The target is a nitrogenase-associated protein from Alphaproteobacteria.

Target sequence: MTEVIFYGLSGCTANAKQKLQLQAAGHTLVERDLAVEPLTAETLRPFFEDRPVEDWFNRRAAAVKTGAVKPDELDEESALAALLADRDLIRRPLLQVGADRKAGFDPNTLHAWIGLTASGESCDDKHSRGTCDHGHHHFPKQG

Starting nanobody, numbered sequentially along its chain: DVQLVESGGGLVQPGGSLRLSCAASESIAGVFLLAWYRQGPGEQRELVAVILTNGGTEYADSVKGRFTISRDNAKNMVYLLMSNLRPEDTAVYYCNRLSKPPWGQGTQVTVSS

Folding the sequences together gives this model.
């Protein structure tokens, strides 16, 4: 049993499904609203670990999809400022367990880290339909 | 490249206000991120405020609630309204995009009694 601090956006159906998956795996959630959370560059940065700046962004955000923002052209300071200025740009959810912080919902990574399947199941035991969906955090975000 | 020219600085007493202006040589309507930076005496340049094309803003903690960034795409202008100024706000202020050269000459703000 693990307490997971889950930072998501209200009304995001992907986040709703992801919370259910974490609860089904036996975790307790503390939910935070990414839109209003008092994040700073210093508190946000650790969630991205050693990933390149372009991986910090929600690829489904309109500005990213249209090329209005080109994450690979941003330095770290500018990227954090942009993410804080428009919280929809942040790769979500943000997850915290104790001192560990991660961004995004990658089922394989989360399973290895804290476990993600329903009691006694793994991704290999998924409903035999190939539904271990790596795209849970890639739900479309239209205007 | 877009040239950005800062103006509006000056000497002001603590608690006072100033509005900085940043005039662009070309259209800024498609510029995703515009920002104000500042560099105090003997310090490194720091980000003060950003504004995105969609109007989203973010501020350094030290200026939140006191400074307001805005952009007027029709006039190719970026503004920084500074209120309740403190001695630690004394710096050369720069307008730029993406923290990249070239930097303008900046505009000096001095807060002193």
């Amino acid at each position: 049993m693990t307490e997971v601090i889950f930072y998501g956006l209200s009304g995001c159906t992907a986040n709703a499904k992801q919370k259910l998956q974490l609860q089904a795996a036996g975790h307790t959630l503390v939910e935070r609203d990414l839109a209003v959370e008092p994040l700073t560059a210093e508190t946000l940065r650790p969630f991205f670990e050693d990933r390149p700046v372009e991986d910090w962004f929600n690829r489904r955000a309109a500005a990213v999809k249209t090329g209005a923002v080109k994450p690979d052209e941003l330095d770290e300071e500018s990227a954090l400022a942009a993410l804080l200025a428009d919280r929809d740009l942040i790769r979500r959810p943000l997850l915290q367990v104790g001192a560990d912080r991660k961004a995004g919902f990658d089922p394989n990574t989360l399973h290895a880290w804290i476990g993600l399947t329903a009691s006694g199941e793994s991704c290999d035991d998924k409903h035999s339909r190939g539904t271990c969906d790596h795209g849970h955090h890639h739900f479309p975000k239209q205007g | 490249d877009v040239q950005l020219v800062e103006s509006g600085g000056g000497l002001v007493q603590p608690g006072g206000s100033l509005r900085l202006s940043c005039a662009a040589s070309e259209s800024i309507a498609g510029v995703f991120l515009l920002a104000w930076y500042r560099q105090g005496p003997g310090e490194q340049r720091e980000l003060v405020a950003v504004i995105l094309t969609n109007g989203g803003t973010e501020y350094a903690d030290s200026v939140k609630g006191r400074f307001t960034i805005s952009r007027d795409n029709a006039k190719n202008m970026v503004y920084l309204l500074m209120s309740n100024l403190r001695p630690e706000d004394t710096a050369v202020y720069y307008c730029n995009r993406l923290s990249k050269p070239p930097w303008g000459q900046g505009t000096q703000v001095t807060v002193s009694s």

All structures and outcomes here come from computation, not from experiment.

The binder's Val50, in CDR2, rests against target Ala81. Does binding go up, go down or stay flat after V50N?

Prediction: Down, sharply. The variant has no reliable placement on the target. A polar amide is probably a poor partner for alanine's methyl group, which offers no hydrogen bond in return for the water it displaces.

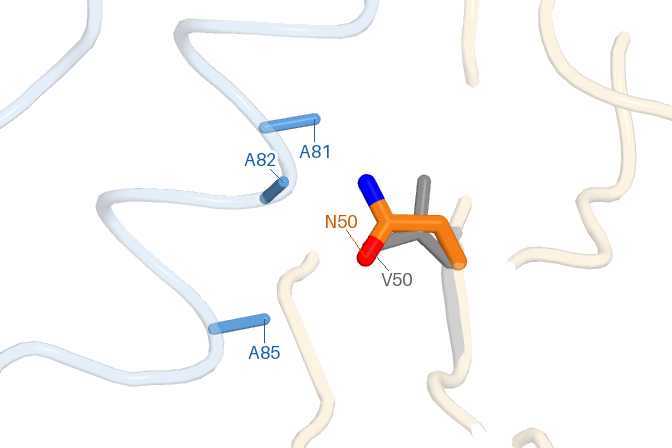
V50N overlaid on the starting pose, with the old side chain gray, the new one orange, and target Ala81, Ala82 and Ala85 blue. In every panel, a dashed line is a polar contact in that particular model; a bond that most other predictions lack is treated as absent in the text.

Binder Glu58, also in CDR2, lies against target Leu84 and Ala85. Is E58T enhancing, neutral or detrimental for affinity?

Prediction: Strongly detrimental. No dependable pose emerges. Short, branched threonine may be unable to reach the nonpolar surface that glutamate covers.

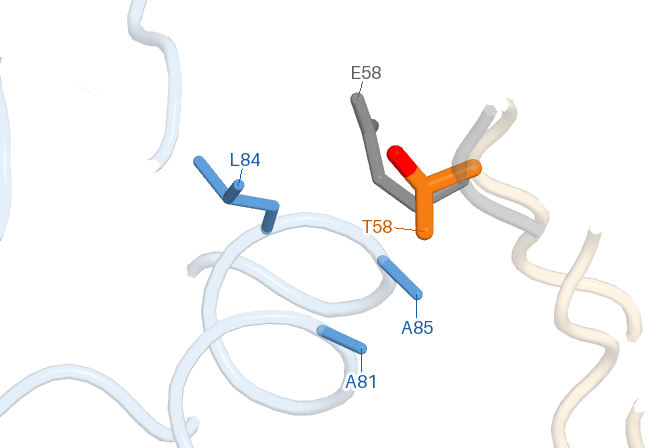
E58T with target Ala81, Leu84 and Ala85.

Ser99, in the binder's CDR3, only grazes target Asp75, Glu77 and Ser78. Is it true that S99P binds more poorly than the parent, the best design so far?

Prediction: No, it binds more strongly. Pro99 settles against target Asp75, and binder Glu58 gains contact with target Ala81. Proline's ring may hold the loop in a shape that suits this surface. S99P is carried forward.

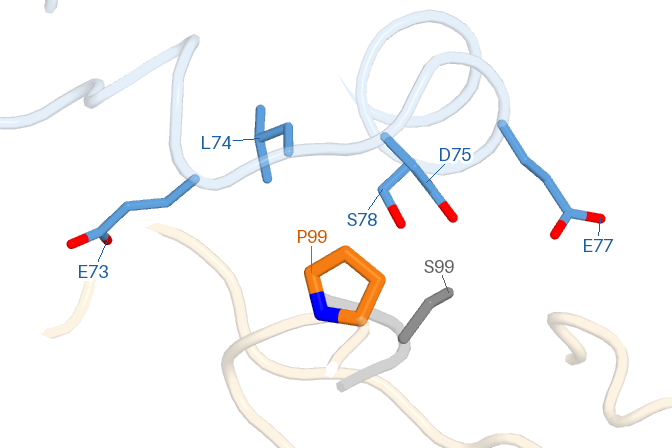
S99P with target Glu73, Leu74, Asp75, Glu77 and Ser78.

Binder Glu58 now touches target Ala81, Leu84 and Ala85. Is binding up, down or flat after E58Y?

Prediction: Up. Tyr58 lies against Ala81 and Leu84, and its broad ring plausibly covers this nonpolar helix face better than a charged side chain can. The parent becomes S99P+E58Y.

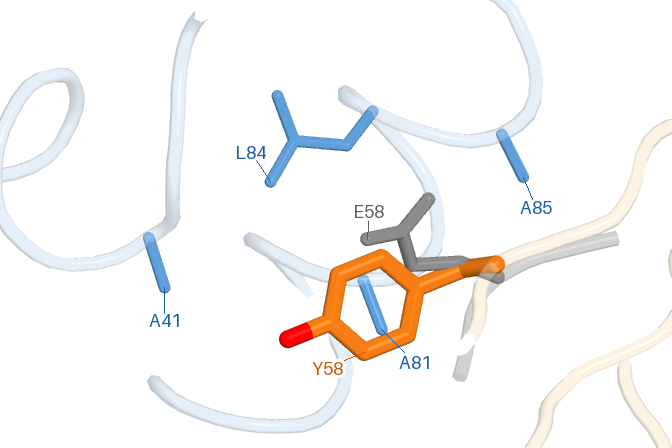
E58Y with target Ala41, Ala81, Leu84 and Ala85.

Leu98, in the binder's CDR3, brushes target Glu73 and Leu74. Would you class L98E as enhancing, neutral or detrimental?

Prediction: About neutral. Glu98 makes firmer contact with Leu74 but brings its negative charge near Glu73, and the two effects may cancel. The parent keeps leucine.

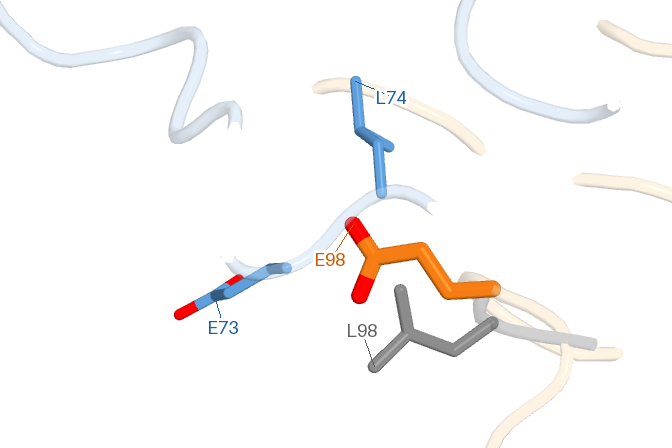
L98E with target Glu73 and Leu74.

Binder Leu33, in CDR1, lightly touches target Ser78 and Ala82. A colleague expects L33Q to bind more poorly than the parent. Do you agree?

Prediction: Yes, binding is weaker. Gln33 skims the same residues and target Leu74, so the contacts do not explain the loss.

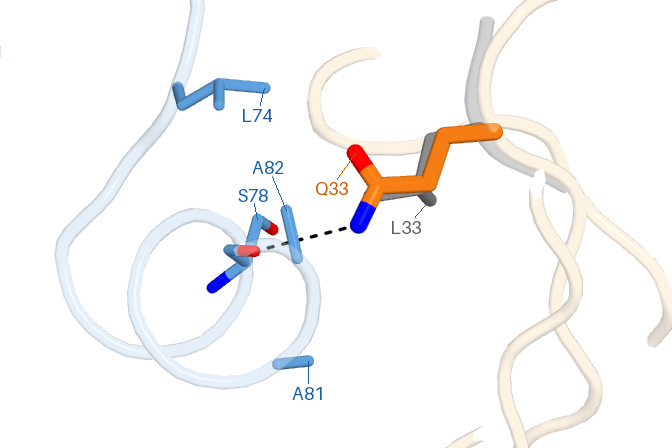
L33Q with target Leu74, Ser78, Ala81 and Ala82.

Binder Tyr58 covers target Ala81 and Leu84. Up, down or flat: where does Y58R take binding?

Prediction: Far down. Arg58 keeps both contacts, and binder Phe32 gains one with target Ala82, but the new positive charge sits near target Arg87. Repulsion and the loss of the ring probably both contribute.

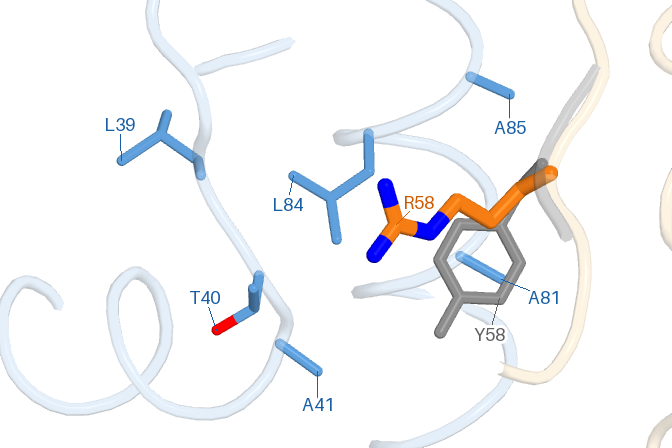
Y58R with target Leu39, Thr40, Ala41, Ala81, Leu84 and Ala85.

Leu52, in the binder's CDR2, sits against target Ala85. Is the effect of L52N enhancing, neutral or detrimental?

Prediction: Highly detrimental. Asn52 hydrogen-bonds to the Ala85 backbone, and the pose shifts. Binder Leu33 now meets target Ala82 and binder Lys100 forms a salt bridge with target Asp75. However, binder Asn54 loses its hydrogen bond to target Asp86, and binder Pro99 leaves Asp75. The new polar contacts apparently cannot make up for the fit that leucine supports.

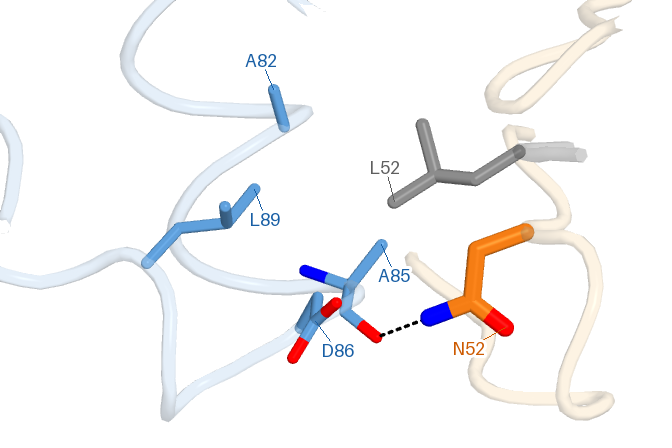
L52N with target Ala82, Ala85, Asp86 and Leu89.

With binder Leu52 still against target Ala85 in the parent, would a colleague be justified in expecting poorer binding from L52Y?

Prediction: Yes, much poorer. The variant cannot be placed with confidence. Tyrosine may be too bulky for a position so close to the target helix.

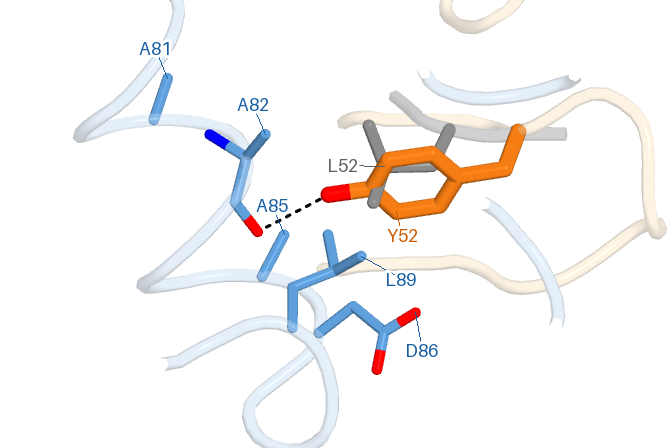
L52Y with target Ala81, Ala82, Ala85, Asp86 and Leu89.

Binder Leu33 makes only glancing contact with target Ser78 and Ala82. Does binding rise, fall or hold after L33H?

Prediction: It falls steeply. His33 just reaches Ser78, while binder Leu47 gains a backbone hydrogen bond with target Glu77. These small changes leave so large a loss unexplained.

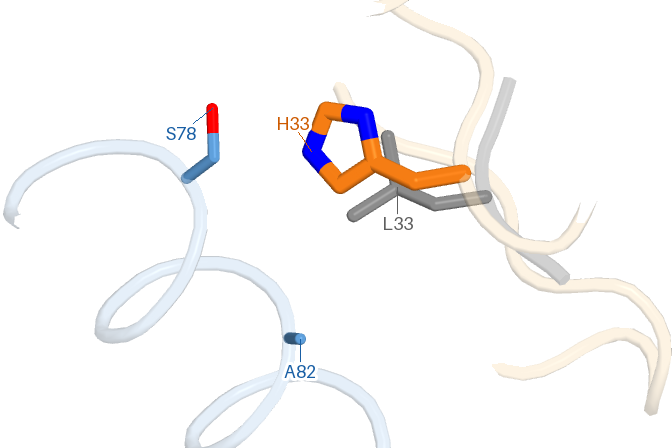
L33H with target Ser78 and Ala82.

Phe32, in the binder's CDR1, nestles among target Ala63, Ala68, Val69 and Leu89. How would you classify F32I: enhancing, neutral or detrimental?

Prediction: Detrimental, by a wide margin. Ile32 keeps Ala68 and Val69 but loses Ala63 and Leu89. Being hydrophobic seems insufficient without the ring's span.

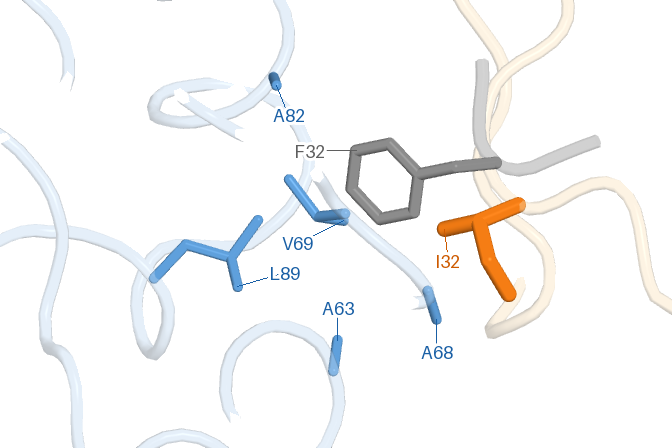
F32I with target Ala63, Ala68, Val69, Ala82 and Leu89.

Binder Leu33 is just within reach of target Ser78 and Ala82. Is it true that L33T weakens binding relative to the parent?

Prediction: Yes, greatly. No trustworthy pose is found. Glutamine, histidine and threonine are all more polar than leucine, which may help support the binder's own loops despite touching the target so little.

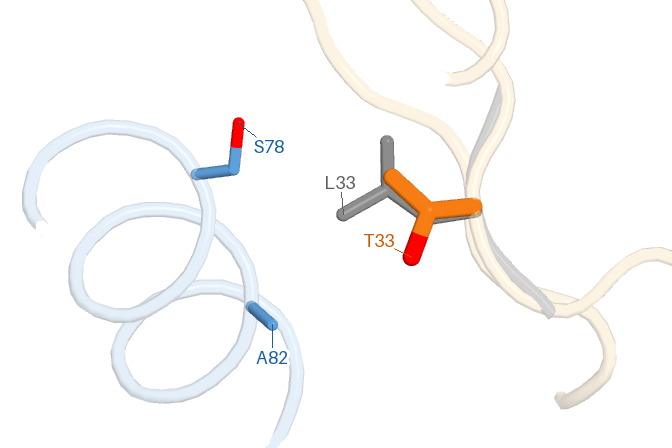
L33T overlaid on the parent's pose, with target Ser78 and Ala82.

Gly56, in the binder's CDR2, scarcely meets target Ala85. Is binding after G56Y up, down or flat?

Prediction: Down, heavily. The variant has no well-defined binding position. The loop may need glycine's backbone freedom, or may lack room for a ring.

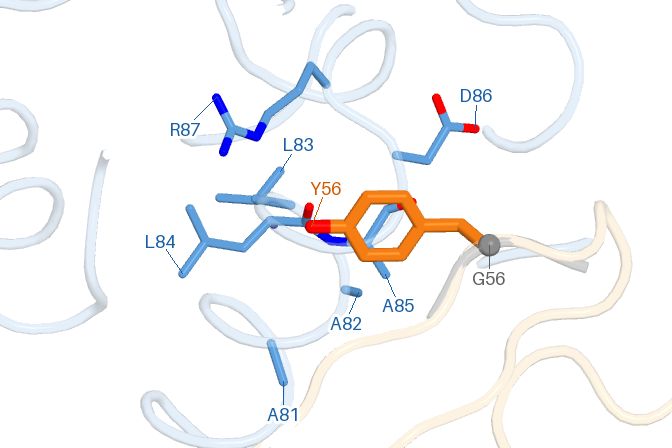
G56Y overlaid on the parent's pose, with target residues Ala81 through Arg87.

Binder Leu98 has only marginal contact with target Glu73 and Leu74. Does L98G enhance affinity, leave it alone or harm it?

Prediction: It enhances it. Gly98 itself only grazes Glu73, but binder Pro99 gains contact with Leu74 and binder Lys100 hydrogen-bonds to the backbone of target Asp72. Glycine probably lets CDR3 bend in a way that leucine and glutamate do not. The parent becomes S99P+E58Y+L98G.

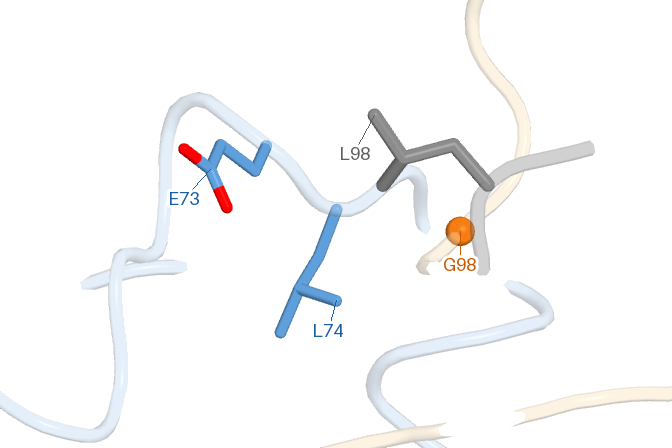
L98G with target Glu73 and Leu74.

Binder Phe32 now contacts target Ala63, Ala68, Val69, Ala82 and Leu89. My colleague thinks F32Y binds more poorly than the parent. What is your view?

Prediction: Your colleague is right. Tyr32 keeps all but Ala82 and hydrogen-bonds to target Asp86. Binder Tyr37 gains a hydrogen bond to target Ser78, which binder Pro99 also meets, and binder Leu47 gains a backbone hydrogen bond with target Glu77. Binder Leu52, however, loses Ala82. Burying a hydroxyl and loosening the fit around Ala82 may cost more than the new bonds return.

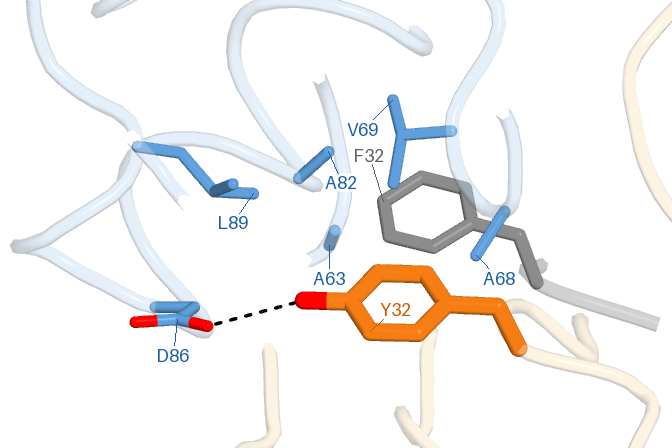
F32Y with target Ala63, Ala68, Val69, Ala82, Asp86 and Leu89.

Binder Leu52 spans target Ala82 and Ala85. Does L52H send binding up, send it down or leave it flat?

Prediction: Far down. No convincing pose appears. Like asparagine and tyrosine, histidine brings a polar group and a different shape to a spot that seems to prefer an aliphatic side chain.

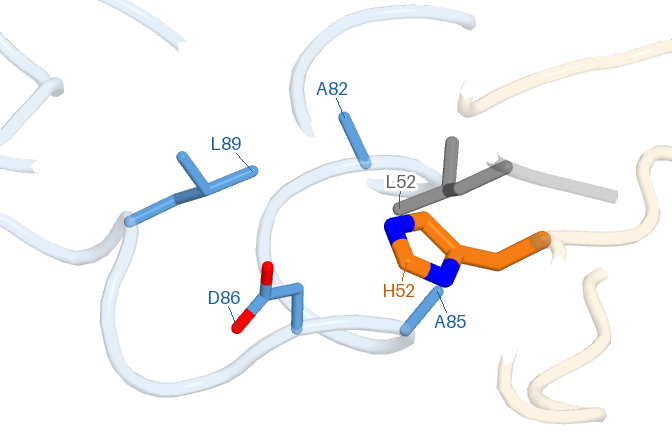
L52H with target Ala82, Ala85, Asp86 and Leu89.

Binder Phe32 covers the patch formed by target Ala63, Ala68, Val69, Ala82 and Leu89. Is F32V an enhancing, neutral or detrimental replacement?

Prediction: Severely detrimental. Val32 holds only Ala68 and Val69. Binder Leu52 also loses Ala82, although binder Tyr37 gains a hydrogen bond to target Ser78. As with isoleucine, the smaller side chain probably leaves the patch underfilled.

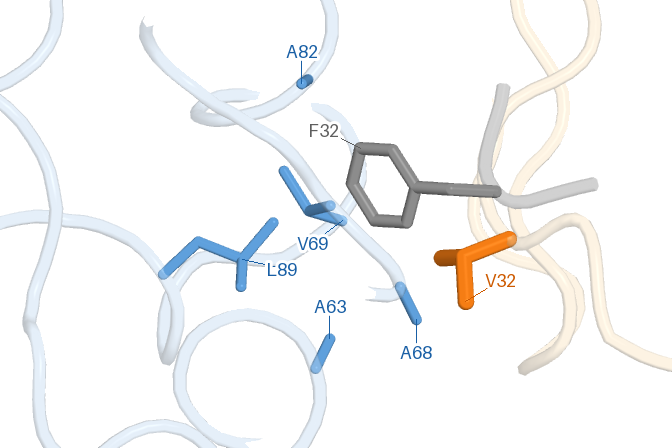
F32V with target Ala63, Ala68, Val69, Ala82 and Leu89.

Binder Tyr58 leans on target Ala81 and Leu84. Does Y58L bind more poorly than the parent, as a colleague suggests?

Prediction: Yes, far more poorly. Leu58 touches both residues and target Ala85 too, so the contacts alone give no explanation. Tyrosine outperforms glutamate, threonine, arginine and leucine here, which suggests that its flat ring matters.

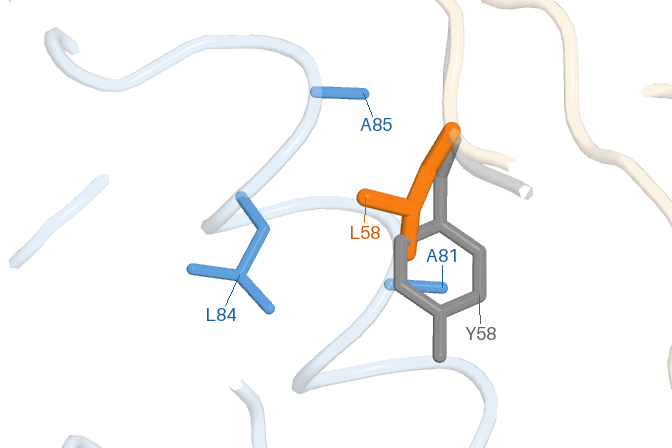
Y58L with target Ala81, Leu84 and Ala85.

The best design overall is S99P+E58Y+L98G, which has a confidently modelled interface and is predicted to bind far better than the starting nanobody.

Final sequence: DVQLVESGGGLVQPGGSLRLSCAASESIAGVFLLAWYRQGPGEQRELVAVILTNGGTYYADSVKGRFTISRDNAKNMVYLLMSNLRPEDTAVYYCNRGPKPPWGQGTQVTVSS

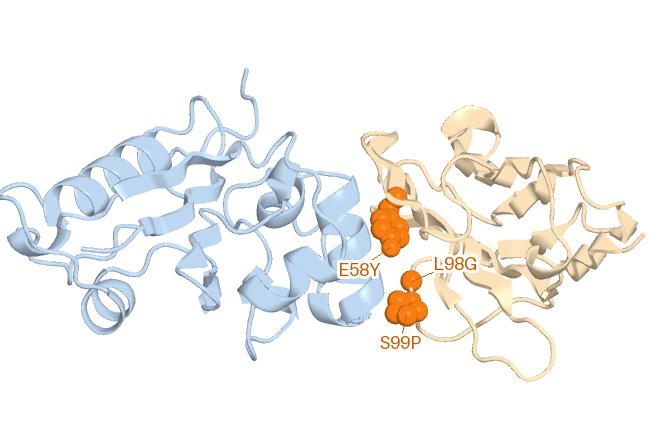
The final complex, with the target pale blue, the binder pale orange and the side chains that differ from the start as orange spheres.

What does this target want from a binder?

The predictions favor closely fitted nonpolar contact with its alanine-rich surface. On the binder, that means phenylalanine at 32 to span the patch around target Val69 and Leu89, valine at 50 against target Ala81, leucine at 52 over target Ala82 and Ala85, and tyrosine at 58 on target Ala81 and Leu84. Binder Asn54 bonds to target Asp86 and framework Leu47 meets target Glu77, though no trial varies either. In CDR3, the predictions favor Gly98 and Pro99, probably because they shape the loop against target Asp72 through Asp75.

They also favor keeping binder Leu33 and Gly56, despite their light contacts. The replacements to avoid are smaller side chains or an added hydroxyl at 32, polar ones at 33, 50 or 52, bulky rings at 52 or 56, and nonaromatic ones at 58, including a positive charge near target Arg87. An extra hydrogen bond is not expected to help if it disturbs the nonpolar fit.